The target is the Primosomal protein N C-terminal domain-containing protein from an Acidobacteriota bacterium.

Target sequence: MHYPPSTALANVIAQHAKLEEAARVATEIGKFLERLDAPEQRIKVLGPTPAPLARIEGRYRIQFLLKSISRARLHEVLRRLADECDRQGIPPQSVMIDMDPVSIM

Starting nanobody, numbered sequentially along the chain: QVQLVESGGGLVQVGGSLRLSCVVSGSVSDLNYIGWYRQAPGKRREMVADILHGGFKIYAGSVKGRFTISRDNAKKTSYLQMNNVKPEDTGVYYCRLNLERDYWGQGTQVTVSS

A model of the two together, with the target as the first chain:
Amino acid sequence: MHYPPSTALANVIAQHAKLEEAARVATEIGKFLERLDAPEQRIKVLGPTPAPLARIEGRYRIQFLLKSISRARLHEVLRRLADECDRQGIPPQSVMIDMDPVSIM
Amino acid sequence: QVQLVESGGGLVQVGGSLRLSCVVSGSVSDLNYIGWYRQAPGKRREMVADILHGGFKIYAGSVKGRFTISRDNAKKTSYLQMNNVKPEDTGVYYCRLNLERDYWGQGTQVTVSS
């Protein structure tokens, strides 16, 4: 019997019609993620990187992938990320978040 | 006292649509951190969709593009629009509101038949 590694993923995408605004949103996300004690939270952060389809529906997309063996911790980190985005005045349509995405797009 | 009541569950054909509602009663100003979870027989309860602070949304990858979570703060109600349903969407759907603690509804059964 095979036991694949159980890894929770979150796809976090900064998006905006203007590249400089997408980059600003990604910068704020990145600053938040740098302030996390990632080893203690058991979260690995990959990115930022242009999403595989860098432009969808007229929007630029910059992607982070967050990995954890704990879905609960990952969800809590995403809650804190949303709090920070709201505090920074980032509108919800500028940030797309998927847990355990089927496609990284 | 905060109470959550789900409704709208039932039998739905594969590829069909269903809309679930969660009405929240009690002293609640905003439905931040309101979400939908589901539990299939023999499986853990899993997150389906969540609304976070500021209106940011999370979806489980398995429902992305098919389900939409929304809320109406004036009616203290959250909705889960389920489109293009699949057999694996069968389960009991729970509404959750996270305040000083988690509040859960009693659940509503969704059964997807072919």

All structures and binding changes described here are computational predictions, and none has been confirmed by measurement.

## Step 1: F56->M

Binder F56, in CDR2, packs against target A82, C85, D86, I90, P91, P92 and V95, a largely nonpolar patch spanning a helix, a loop and a strand. F56->M is predicted to destabilize the complex greatly. The variant has no reliable pose. A flexible methionine probably cannot replace the broad, rigid face of the ring.

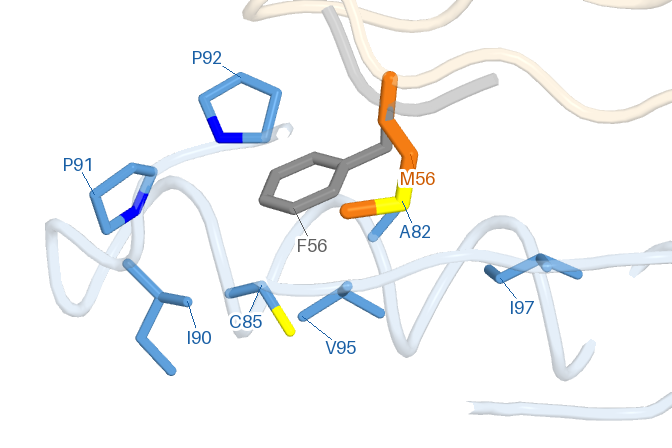
F56->M beside target A82, C85, P92 and V95, with the old side chain gray, the new one orange and target residues blue. These views use one predicted model apiece and draw its polar contacts as dashes; only those that persist from model to model count as bonds in the text.

## Step 2: G55->V and K57->T

Binder G55 and K57 flank F56 and only graze target P92 and I97, respectively. With G55->V and K57->T, predicted binding is far looser than for the best design so far, still the starting nanobody. No dependable placement emerges. Valine may not suit a loop shape that glycine allows, although either mutation could be responsible.

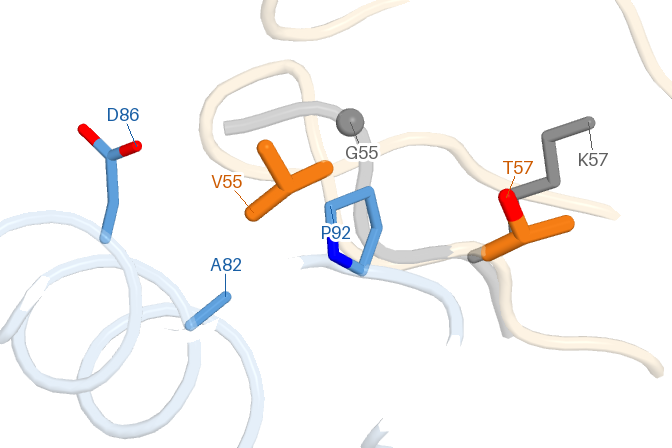
G55->V and K57->T laid onto the earlier design's pose, near target A82, D86 and P92.

## Step 3: G55->E and R96->F

Binder G55 lies at the edge of target P92, while R96, in CDR3, sits near the like-charged target R79. Together, G55->E and R96->F seem to hurt predicted binding severely. The binding mode is uncertain. Removing a repulsion should help in principle, so the loss of glycine may dominate, but the two effects cannot be separated.

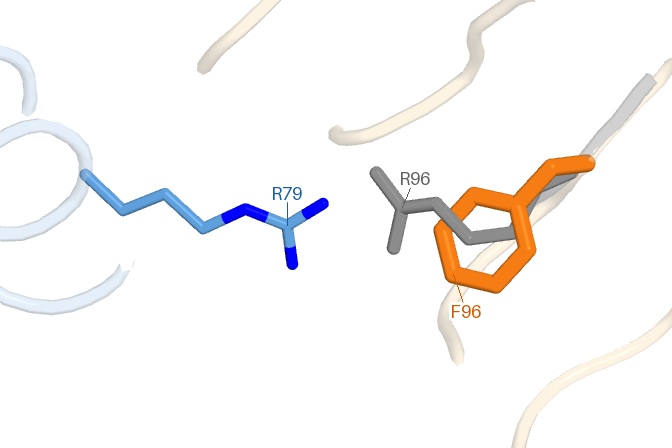
R96->F beside target R79.

## Step 4: G55->R and K57->F

G55->R and K57->F put large side chains at binder positions that only brush target P92 and I97. In terms of predicted binding, the pair makes the binder far inferior to the best design so far. Again there is no trustworthy pose. Nonpolar, acidic and basic replacements of G55 have now all accompanied large losses, which hints at a need for glycine itself.

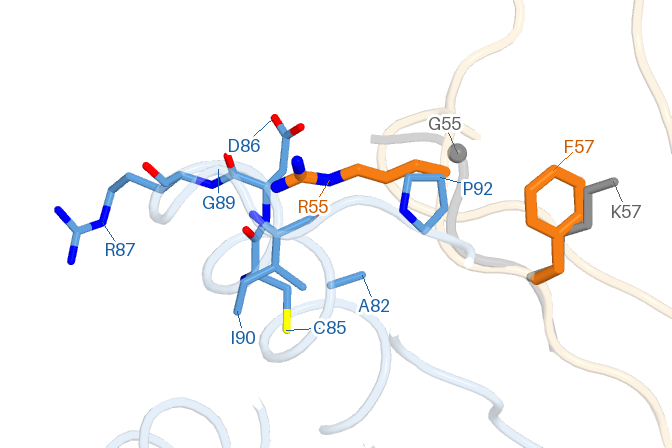
G55->R and K57->F laid onto the earlier design's pose, near target A82, C85, D86 and P92.

## Step 5: I58->F

Binder I58, in CDR2, packs against L78 on the target helix and I97 and M99 on the neighboring strand. The predicted outcome of I58->F is a much less stable complex. The variant cannot be placed with confidence. Phenylalanine is also hydrophobic, so the likely problem is a size or shape that does not fit between helix and strand.

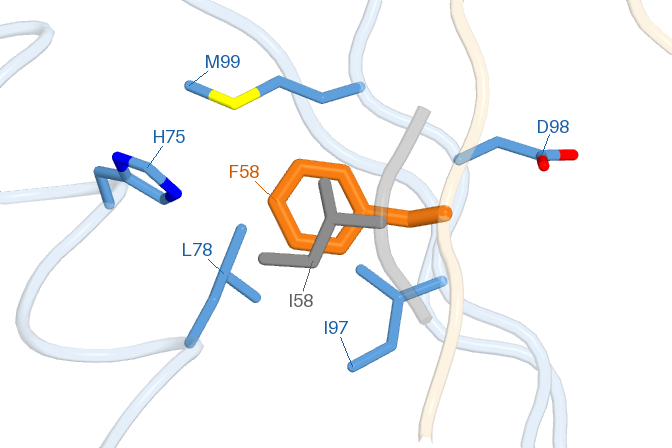
I58->F among target L78, I97 and M99.

## Step 6: H53->R

Binder H53, in CDR2, rests against the acidic helix residues D83 and D86 of the target and hydrogen-bonds to D86. With H53->R, the binder is predicted to be tighter, and it becomes the best design so far. R53 still packs on both aspartates and trades the hydrogen bond for a salt bridge with D83. A full positive charge probably suits this acidic patch better than a mostly neutral histidine.

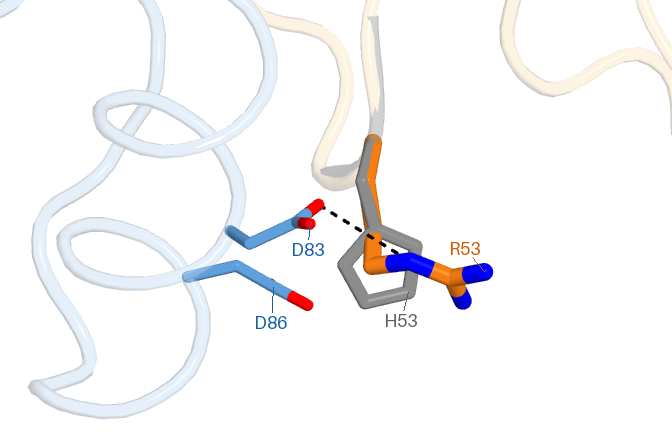
H53->R beside target D83 and D86.

## Step 7: D50->H and R96->T

Binder D50, in CDR2, hydrogen-bonds to target H75, and binder R96 lies close to target R79. The combination of D50->H and R96->T appears to hurt badly in the prediction, and H53->R remains the only retained mutation. No convincing pose is found. Losing an acidic partner for H75 may outweigh any relief of repulsion, though neither mutation is tested alone.

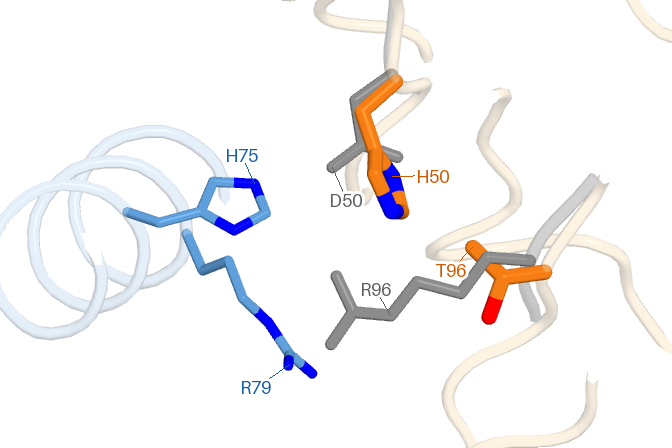
D50->H and R96->T beside target H75 and R79.

## Step 8: F56->Y and I58->V

Binder F56 covers the target patch around C85 and P92, and I58 touches target L78, I97 and M99. For target binding, F56->Y with I58->V is expected to be far inferior to the best design so far.

Y56 packs on target A82, C85, D86, P92 and V95, and its hydroxyl gives up the packing on I90 and P91 for hydrogen bonds to the backbone of C85, D86 and I90. The shorter V58 keeps target I97 and M99 but no longer reaches L78, which binder L52 now touches. Poorer filling at position 58 is a plausible cause, but this pair alone cannot establish it.

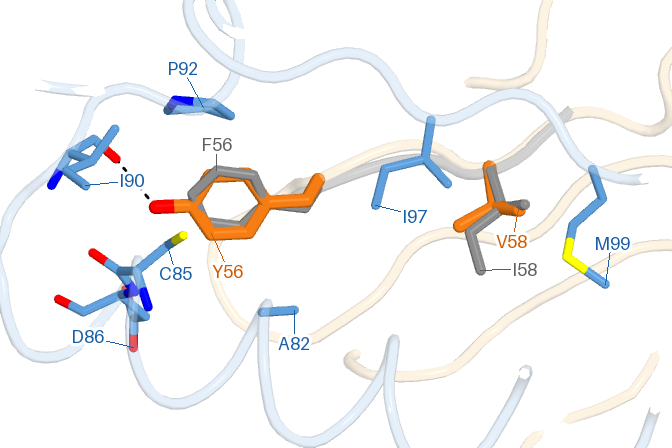
F56->Y and I58->V among target C85, D86, I90, I97 and M99.

## Step 9: G55->W

Binder G55, which has no side chain, makes only marginal contact with target P92. G55->W is computed to destabilize the complex strongly. The nanobody adopts a different pose, with W55 on target G47 and P48, outside the original site. This single mutation supports the inference that the original arrangement depends on glycine here.

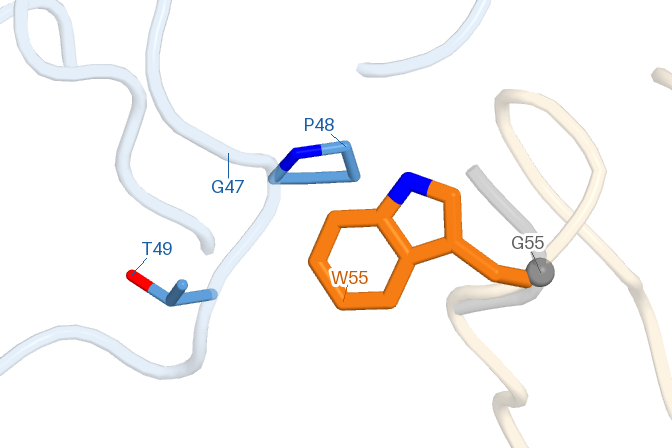
G55->W near target G47, P48 and T49, with the old binder laid onto the new pose.

## Step 10: F56->I

The ring of binder F56 spans the target surface from A82 and C85 to P92 and V95. With F56->I, the modelled binder is much looser than the best design so far. Its position on the target is unresolved. As with methionine, hydrophobicity alone seems insufficient, and the short, branched side chain probably covers too little of the patch.

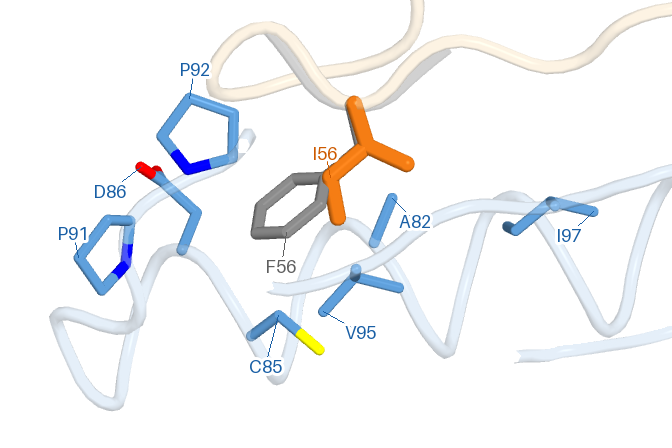
F56->I beside target A82, C85, P92 and V95.

## Step 11: G54->M

Binder G54, in CDR2, lightly contacts target D86 and P92. The G54->M change seems to do great harm to predicted binding. With no reliable pose, contacts offer no explanation. Like its neighbor G55, this glycine may let the loop turn tightly against the target.

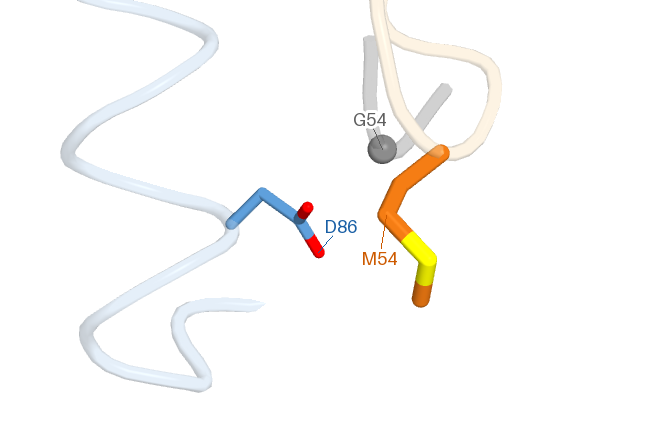
G54->M beside target D86.

## Step 12: Y33->P and D50->G

Binder Y33, in CDR1, packs on target R79 and hydrogen-bonds to D83, while binder D50 hydrogen-bonds to target H75. In predicted binding, Y33->P with D50->G falls far below the best design so far. The complex has no well-defined arrangement. Neither new residue can make the old side-chain hydrogen bonds, and both may disturb the binder's backbone.

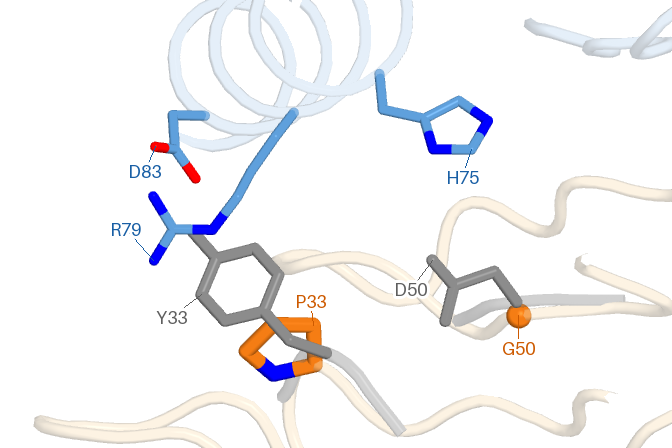
Y33->P and D50->G near target H75, R79 and D83.

## Step 13: K57->Y and R96->Y

Binder K57 grazes target I97, and binder R96 faces the positive charge of target R79. The predicted result of K57->Y with R96->Y is a large destabilization.

Y96 hydrogen-bonds to R79, and Y57 remains peripheral. Elsewhere, binder D50 packs on target H75, but binder R44 comes near the like-charged target R71. Binder R53 loses its packing on target D86, F56 loses target I90, and Y59 loses its backbone hydrogen bond to target I97. These scattered losses may outweigh the local gain.

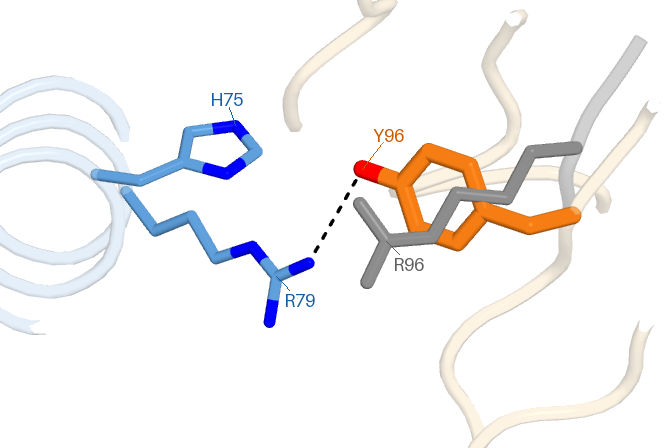
R96->Y beside target H75 and R79.

## Step 14: Y33->E

Binder Y33 lies against target R79 and hydrogen-bonds to target D83. With Y33->E, binding is predicted to tighten, and this mutation joins H53->R in the best design so far.

E33 keeps the packing on R79 and adds a salt bridge to it. The bond to D83 disappears, as do binder N98's hydrogen bond to R79 and binder R53's packing on target D86. Charge pairing probably more than repays these losses, particularly with binder R96 also close to R79.

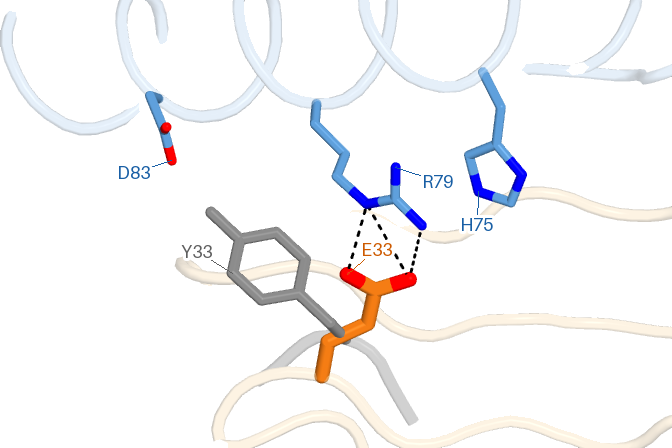
Y33->E near target H75, R79 and D83.

## Step 15: F56->W

Binder F56 sits on the target patch that includes A82, C85, D86 and P92. The F56->W change appears to hurt greatly in the model. W56 keeps most of that packing but loses D86, and binder L52 loses target A82. The larger ring may push the loop out of place, so an aromatic side chain is apparently not enough unless its size also fits.

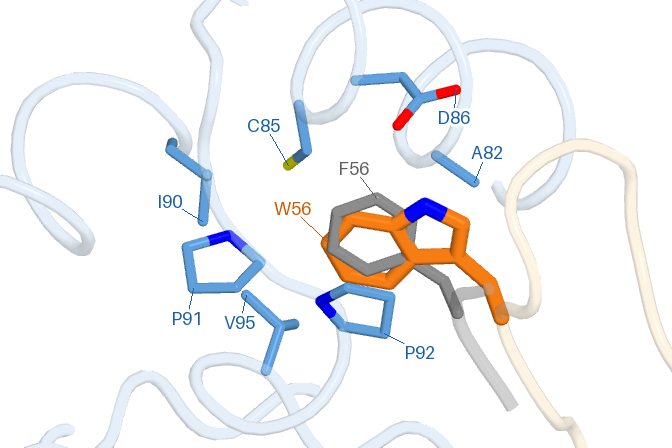
F56->W among target A82, C85, D86, P92 and V95.

## Step 16: G55->F and Y59->V

Binder G55 skims target P92, and Y59, in CDR2, forms backbone hydrogen bonds with target I97 and M99. For binding the target, G55->F with Y59->V is predicted to be far inferior to the best design so far.

V59 preserves those bonds. F55 packs on target A82, C85, D86 and P92, where F56 already sits, and F56 loses C85. Binder L52 exchanges target A82 for L78, D50 loses its hydrogen bond to target H75, and R53 presses against the like-charged target R79. Crowding by F55 is the likelier cause, given the other replacements of G55, although Y59->V may contribute.

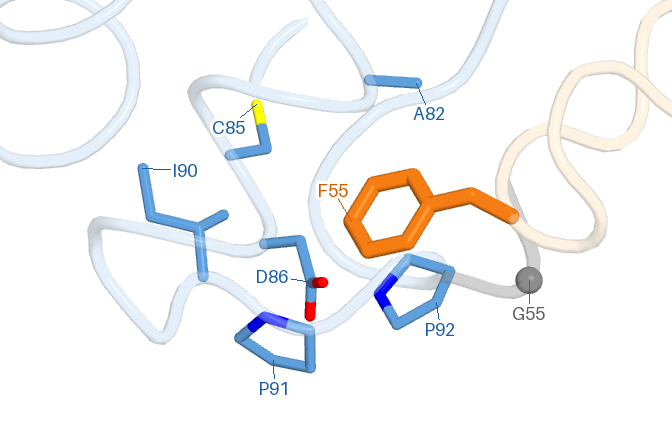
G55->F beside target A82, C85, D86 and P92.

## Step 17: F56->Y and Y59->K

Binder F56 packs between the target's helix and its I90 to P92 loop, while Y59 pairs through its backbone with target I97 and M99. F56->Y with Y59->K is predicted to stabilize the complex, and both mutations are carried forward.

Y56 again hydrogen-bonds to the backbone of target C85, D86 and I90, and K59 keeps the strand pairing. Binder E33 gains a hydrogen bond to target H75, while binder K64 loses its packing on target M96. The tyrosine hydroxyl may anchor the ring, but neither mutation is isolated. Since Y56 makes the same contacts as in step 8, the loss there may stem from I58->V, or the gain here from Y59->K.

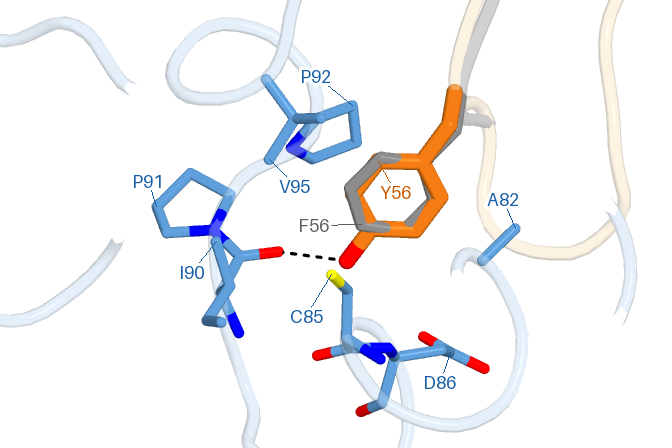
F56->Y among target C85, D86, I90, P92 and V95.

## The resulting design and the target's preferences

The best design overall carries Y33->E, H53->R, F56->Y and Y59->K. It is predicted to bind far better than the starting nanobody, with a confidently modelled interface.

Final sequence: QVQLVESGGGLVQVGGSLRLSCVVSGSVSDLNEIGWYRQAPGKRREMVADILRGGYKIKAGSVKGRFTISRDNAKKTSYLQMNNVKPEDTGVYYCRLNLERDYWGQGTQVTVSS

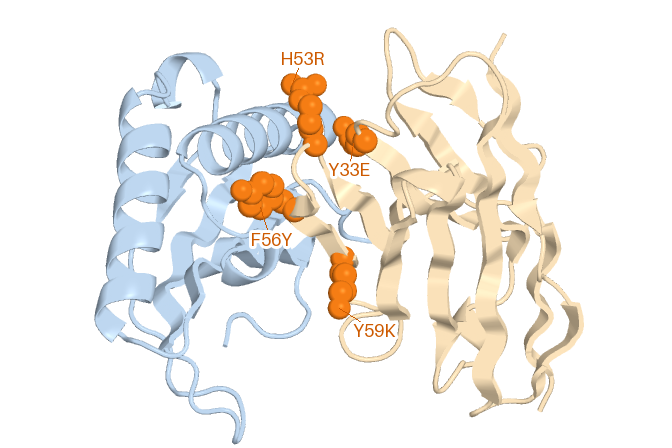
The whole final complex, with the target pale blue, the binder pale orange and side chains that differ from the start shown as orange spheres.

The predictions favor complementary charges along the target helix: glutamate at binder position 33 for R79 and arginine at 53 for D83, each supported by a single mutation. They also favor keeping binder D50 against target H75, although it is only replaced alongside other mutations.

The nonpolar surface calls for closely fitted side chains. Position 56 favors a single aromatic ring, either phenylalanine or, in combination with K59, tyrosine that reaches the target backbone. Isoleucine suits position 58, against target L78, I97 and M99, and binder L52 and M47 supply further packing. At the target strand, binder residues 59 and 61 bond through their backbones, which position 59 does with tyrosine, valine or lysine. Binder K64 adds a salt bridge to target D98.

The predictions disfavor replacing G54 or G55, putting methionine, isoleucine or tryptophan at 56, and enlarging I58 to phenylalanine or, less certainly, shortening it to valine. Every variant altered at K57 or R96 also fares much worse, though always with a second mutation, so removing the apparent repulsion between binder R96 and target R79 has no demonstrated benefit.